Student: What is the target, and where does the binder sit?

Tutor: It is a polymerase nucleotidyl transferase domain-containing protein from the TACK group, possibly just one domain of it. The site spans hydrophobic strand and helix residues and the loops beside them.

Student: The target sequence is: MDEVKLFGSFARGDYAEGSDLDLVVVSRDWEGVNYVERLSLLYKLWDKPLDANFIPLTPEELAERLEASVTLKDASKYWITIYRRDRRREQ

The starting design, an 89-residue minibinder, is: SIEEIKKDEENVINKLEKAIEFAKLIRDGKIKPSELELGEDPELNQNIEILKKGKIKTKEEYDYHIMGLEHIKEFLISLFELEIKMLEN

A model of the two together, with the target as the first chain:
Amino acid sequence: MDEVKLFGSFARGDYAEGSDLDLVVVSRDWEGVNYVERLSLLYKLWDKPLDANFIPLTPEELAERLEASVTLKDASKYWITIYRRDRRREQ
Amino acid sequence: SIEEIKKDEENVINKLEKAIEFAKLIRDGKIKPSELELGEDPELNQNIEILKKGKIKTKEEYDYHIMGLEHIKEFLISLFELEIKMLEN
């Protein structure tokens, strides 16, 4: 797992009753795994009453999606990074 | 390495617990959003900025925000544990 980003109403702070969590889950380990299988794995880990929407992407797929998707590009203007792999240990 | 992943997990969980604590303090009227200070940690700062925007106002809204952060924390624990388990095998 390389990054987890929060977007949508929770990141903006303007949610209403029943708002979902919107999460981008970035991992190189998604390579070779089809999108539906990625979703299935994440939803199995999410056994909580508050609903979540996942966007599981490799780092390369995220870069491509940011160029191609108005919705994701708009989200990137305000999303927050919950987790990022610590690059200090790579040195 | 598994040790690096465990360290990453400890760090992110600590940051989420701090953000949850700040939200609880504001919900309970013990501090104001304006009293939160940004430090040197960019991820914790982003979490704090949500609270400082002042858009979350009612106790119910804070309770919902806290629940969301707690769910994210529990999800990340599960995800890190899966990653570690895969590397151990």

What are the comparisons based on?

Tutor: Every structure and binding outcome here is computed rather than measured. Each step is compared with the parent sequence, the best design up to that point.

Student: Is predicted binding preserved with L to V at position 76 of the binder?

Tutor: Yes, essentially preserved. In helix 3, L76 rests against the target's M1 and V4, whereas the shorter valine only grazes target I82. Binder I72 and F75 pick up hydrophobic contacts, which may compensate. The parent sequence stays.

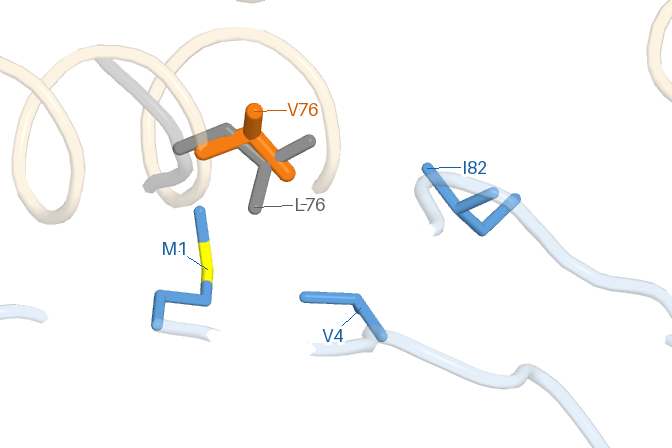
L to V at position 76 near target M1, V4 and I82, with the old side chain gray, the new one orange and target residues blue. The close-ups each come from a single predicted structure, whose polar contacts are dashed; the text goes by what most predictions agree on, which may be fewer bonds.

Student: Tighter or looser after S to V at position 78?

Tutor: Neither, really, in the prediction. Serine and valine both lie against target L45 from helix 3. Binder N47 gains contact with target I80, while binder L82 loses target L41. The extra hydrophobicity brings no clear benefit, so serine stays.

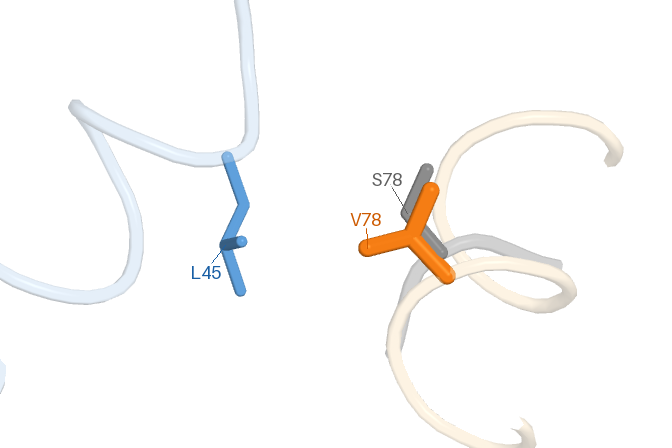
S to V at position 78, with target L45.

Student: True or false: with D to P at position 8, M to L at position 67 and F to V at position 80, the design binds less well than the parent sequence.

Tutor: True, predicted binding is far worse. In helix 1, D8 hydrogen-bonds to target Y83 and forms a salt bridge with R89. Proline keeps contact with Y83 but makes neither bond, and it can distort a helix. In helix 3, valine gives up F80's packing against target Y83 and hardly reaches M1, while L67 still meets target L50. The losses at 8 and 80 are plausible causes, but neither is isolated. None of these substitutions is kept.

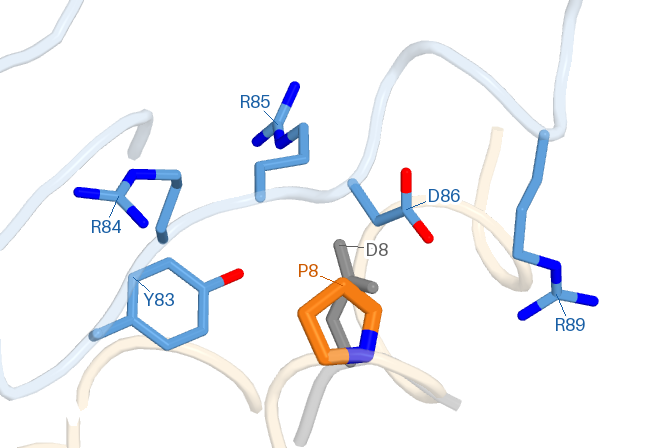
D to P at position 8, with target Y83, R85, D86 and R89.

Student: Does binding hold up with E to K at position 4?

Tutor: It holds and is predicted to improve. Both side chains lie against target R89 from helix 1. Binder Y64 gains contact with target E17, but binder D8 loses its salt bridge to R89. Lysine beside arginine would normally be unfavorable, so the contacts don't explain this gain. K4 enters the parent sequence.

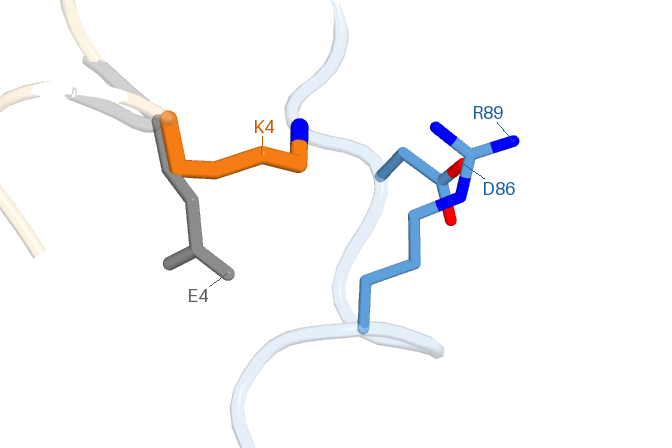
E to K at position 4, with target D86 and R89.

Student: Tighter or looser after Y to H at position 64?

Tutor: Tighter, as modelled. In helix 3, tyrosine contacts target E17, G18 and L50 and hydrogen-bonds to the G18 backbone. Histidine keeps L50, meets F10, Y15 and S19, and bonds to the S19 backbone instead. The smaller polar ring may fit better between these aromatic residues and the loop. H64 is carried forward.

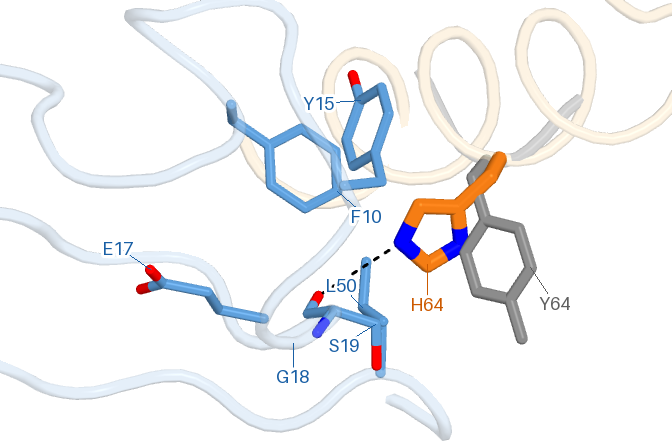
Y to H at position 64, with target F10, Y15, E17, G18, S19 and L50.

Student: True or false: K to N at position 53 weakens binding.

Tutor: True, it is expected to bind less well. K53, in helix 2, only brushes target A11 and R12. Asparagine adds a hydrogen bond to the R12 backbone, but binder N47 loses target I80. A new hydrogen bond need not pay for packing lost elsewhere. Lysine stays.

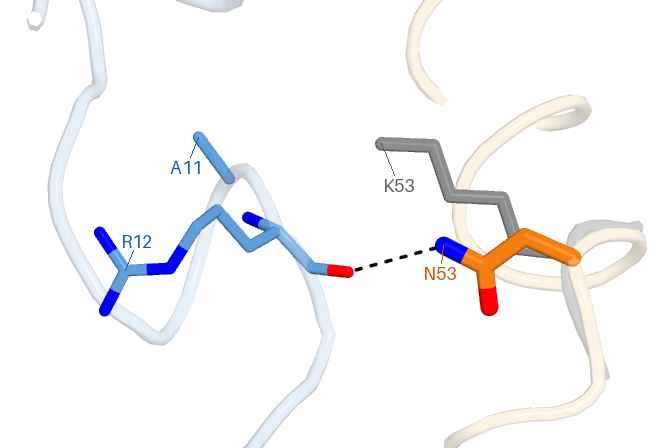
K to N at position 53, with target A11 and R12.

Student: Is binding preserved with K to N at position 4, P to E at position 42 and L to M at position 76?

Tutor: Preserved and improved, by prediction. N4 removes a positive charge near target R89, and E42, in helix 2, skims target R84 where proline had no steady contact. M76 keeps leucine's contacts with target M1 and V4 and also reaches I82 and Y83. Flexible methionine may fill this hydrophobic patch better, though the credit cannot be divided. All three join the parent sequence.

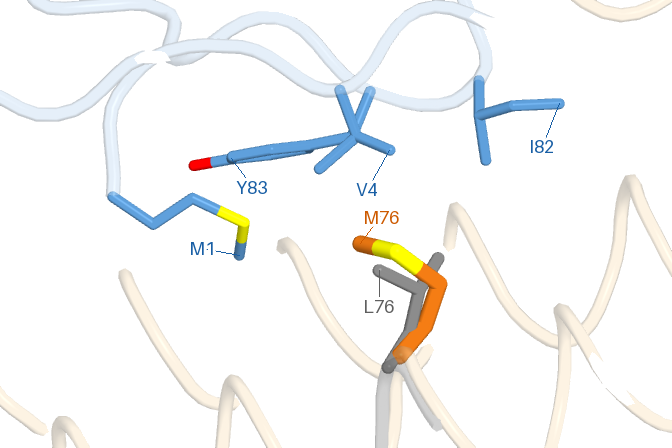
L to M at position 76, with target M1, V4, I82 and Y83.

Student: Tighter or looser after M to G at position 67?

Tutor: Neither, by the computed comparison. Glycine gives up methionine's contact with target L50, and binder H64 loses L50 too. That packing seems dispensable here, but removing it gains nothing, so M67 remains.

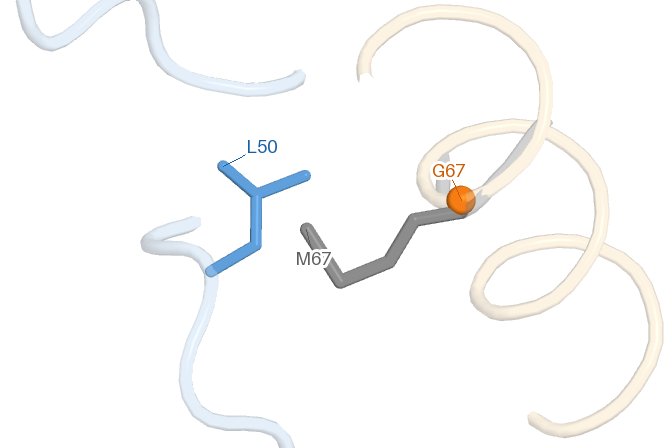
M to G at position 67, with target L50.

Student: True or false: E to D at position 61, M to F at position 67 and F to Y at position 75 together reduce binding.

Tutor: True, the prediction is weaker. All are in helix 3. D61 makes fuller contact with target Y15, and F67 retains target L50. F75 sits among target L23, V25, L42, L45, W46 and F54. Tyrosine bonds to the L42 backbone but loses its packing with L23, V25 and L42. A hydroxyl may suit this hydrophobic pocket poorly, although the other substitutions could contribute. The parent sequence stands.

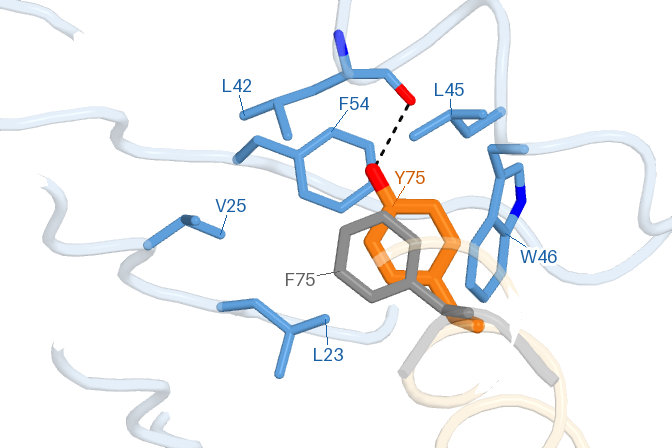
F to Y at position 75, with target L23, V25, L42, L45, W46 and F54.

Student: Does binding survive L to W at position 16?

Tutor: It is predicted to be reduced. From helix 1, both residues contact target I82, so the larger ring finds no new partner, and binder N47 loses target I80. The bulk may disturb the fit along this strand. Leucine is retained.

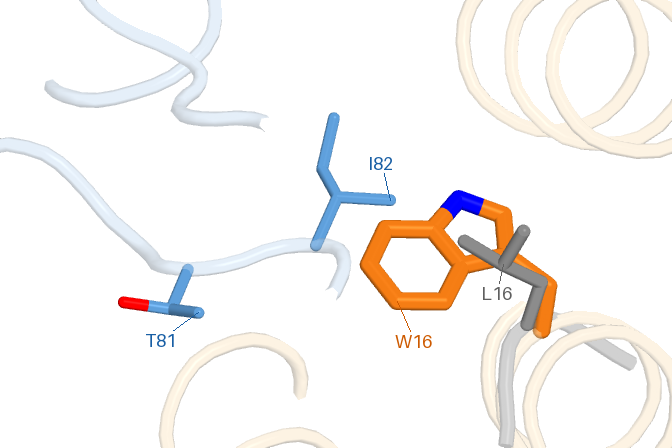
L to W at position 16, with target T81 and I82.

Student: Tighter or looser after I to E at position 56?

Tutor: About the same, as modelled. In the loop before helix 3, I56 lies against target G13 and Y15, while glutamate has no lasting contact. Binder K53 and K57 gain hydrogen bonds to the backbones of target A11 and G13, perhaps offsetting the loss. I56 stays.

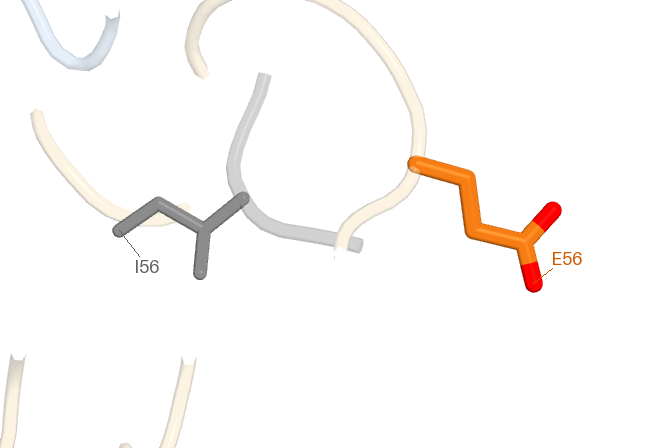
I to E at position 56, with the old binder laid onto the new pose and no target residue close enough to draw.

Student: True or false: with Q to S at position 46, the design no longer binds as well as the parent sequence.

Tutor: True, according to the prediction. Q46, in helix 2, rests on target I80 and hydrogen-bonds to the T81 backbone. Serine still touches I80 but loses the bond, probably because it is too short. Binder N47 and I50 also lose I80. Glutamine stays.

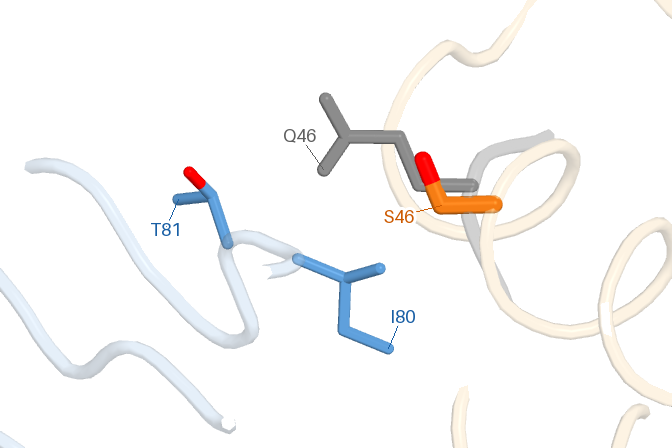
Q to S at position 46, with target I80 and T81.

Student: Is binding preserved with H to Q at position 65?

Tutor: No, predicted binding falls. In helix 3, H65 both packs against target Y15 and hydrogen-bonds to it. Glutamine keeps only the contact, and the binder also loses packing along target I80 to I82. The ring may hold a polar group in just the position Y15 needs. H65 remains.

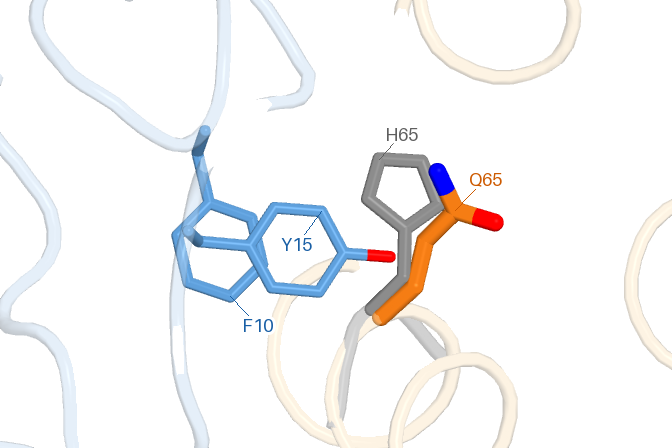
H to Q at position 65, with target F10 and Y15.

Student: Tighter or looser after N to M at position 4, Q to M at position 46 and F to Y at position 75?

Tutor: Looser, in the model. M4 makes fuller contact with target R89 and E90. M46 lies against target I80 and T81, but its side chain cannot make glutamine's hydrogen bond. Y75 again trades hydrophobic packing for a bond to the target's L42 backbone. Both tyrosine variants fare worse, which is suggestive, but each carries other substitutions. Nothing is carried forward.

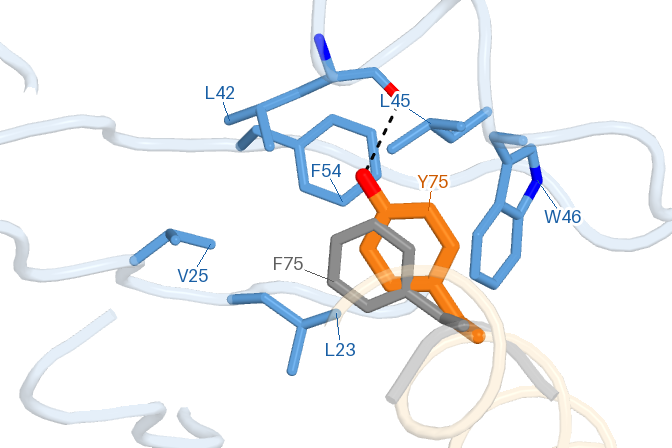
F to Y at position 75, with target L23, V25, L42, L45, W46 and F54.

Student: True or false: Q to E at position 46 weakens binding.

Tutor: False; it is predicted to bind about as well. Glutamate keeps both the contact with target I80 and the bond to the T81 backbone. Taken with serine and methionine, this suggests that reach and hydrogen bonding matter more here than charge. Q46 stays in the parent sequence.

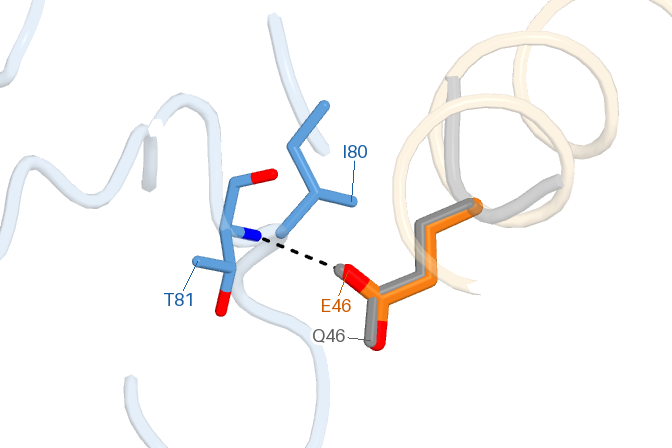
Q to E at position 46, with target I80 and T81.

Student: Is binding preserved with K to Q at position 55, E to Y at position 61 and E to Y at position 74?

Tutor: Yes, essentially preserved in the prediction. Q55, in the loop, loses target G13, which Y61 now contacts in place of glutamate's light touch on target Y15. Y74 gives up a salt bridge with target K48. Binder K53 and K57 gain bonds to the target backbone, so gains and losses may cancel. The parent sequence is unchanged.

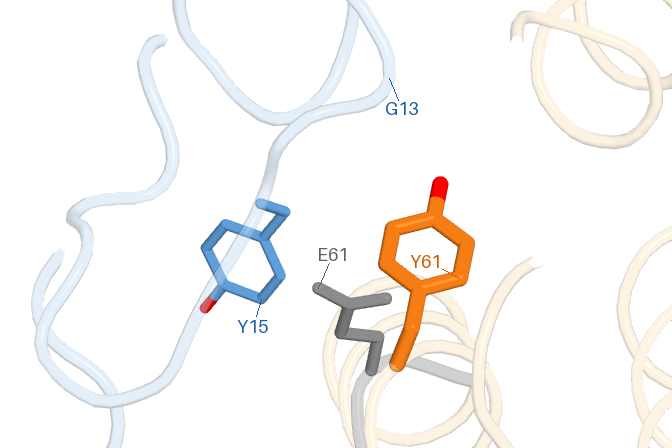
E to Y at position 61, with target G13 and Y15.

Student: Which design comes out best?

Tutor: The one carrying E to N at position 4, P to E at position 42, Y to H at position 64 and L to M at position 76. It is predicted to bind far better than the start, with a confidently modelled interface. Its sequence is: SIENIKKDEENVINKLEKAIEFAKLIRDGKIKPSELELGEDEELNQNIEILKKGKIKTKEEYDHHIMGLEHIKEFMISLFELEIKMLEN

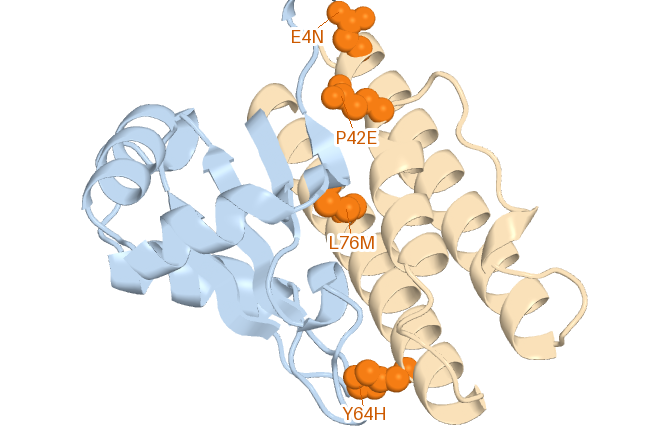
The final complex, with the target pale blue, the binder pale orange and side chains that differ from the start as orange spheres.

Student: What does this target want from a binder?

Tutor: The predictions favor a hydrophobic face on helix 3, with F75 in the target's pocket around L42, W46 and F54, and M76 reaching from target M1 to Y83. Binder H71, I72, L79 and F80 extend that face, though none is varied alone. Near target Y15, they favor histidine at both 64 and 65. Position 46 seems to need a long polar side chain, glutamine or glutamate, that bonds to the target's T81 backbone. Binder positions 56, 67 and 78 are more forgiving.

They disfavor tryptophan at 16, serine at 46, asparagine at 53 and glutamine at 65. Proline at 8, valine at 80 and tyrosine at 75 are also suspect, though they appear only alongside other substitutions.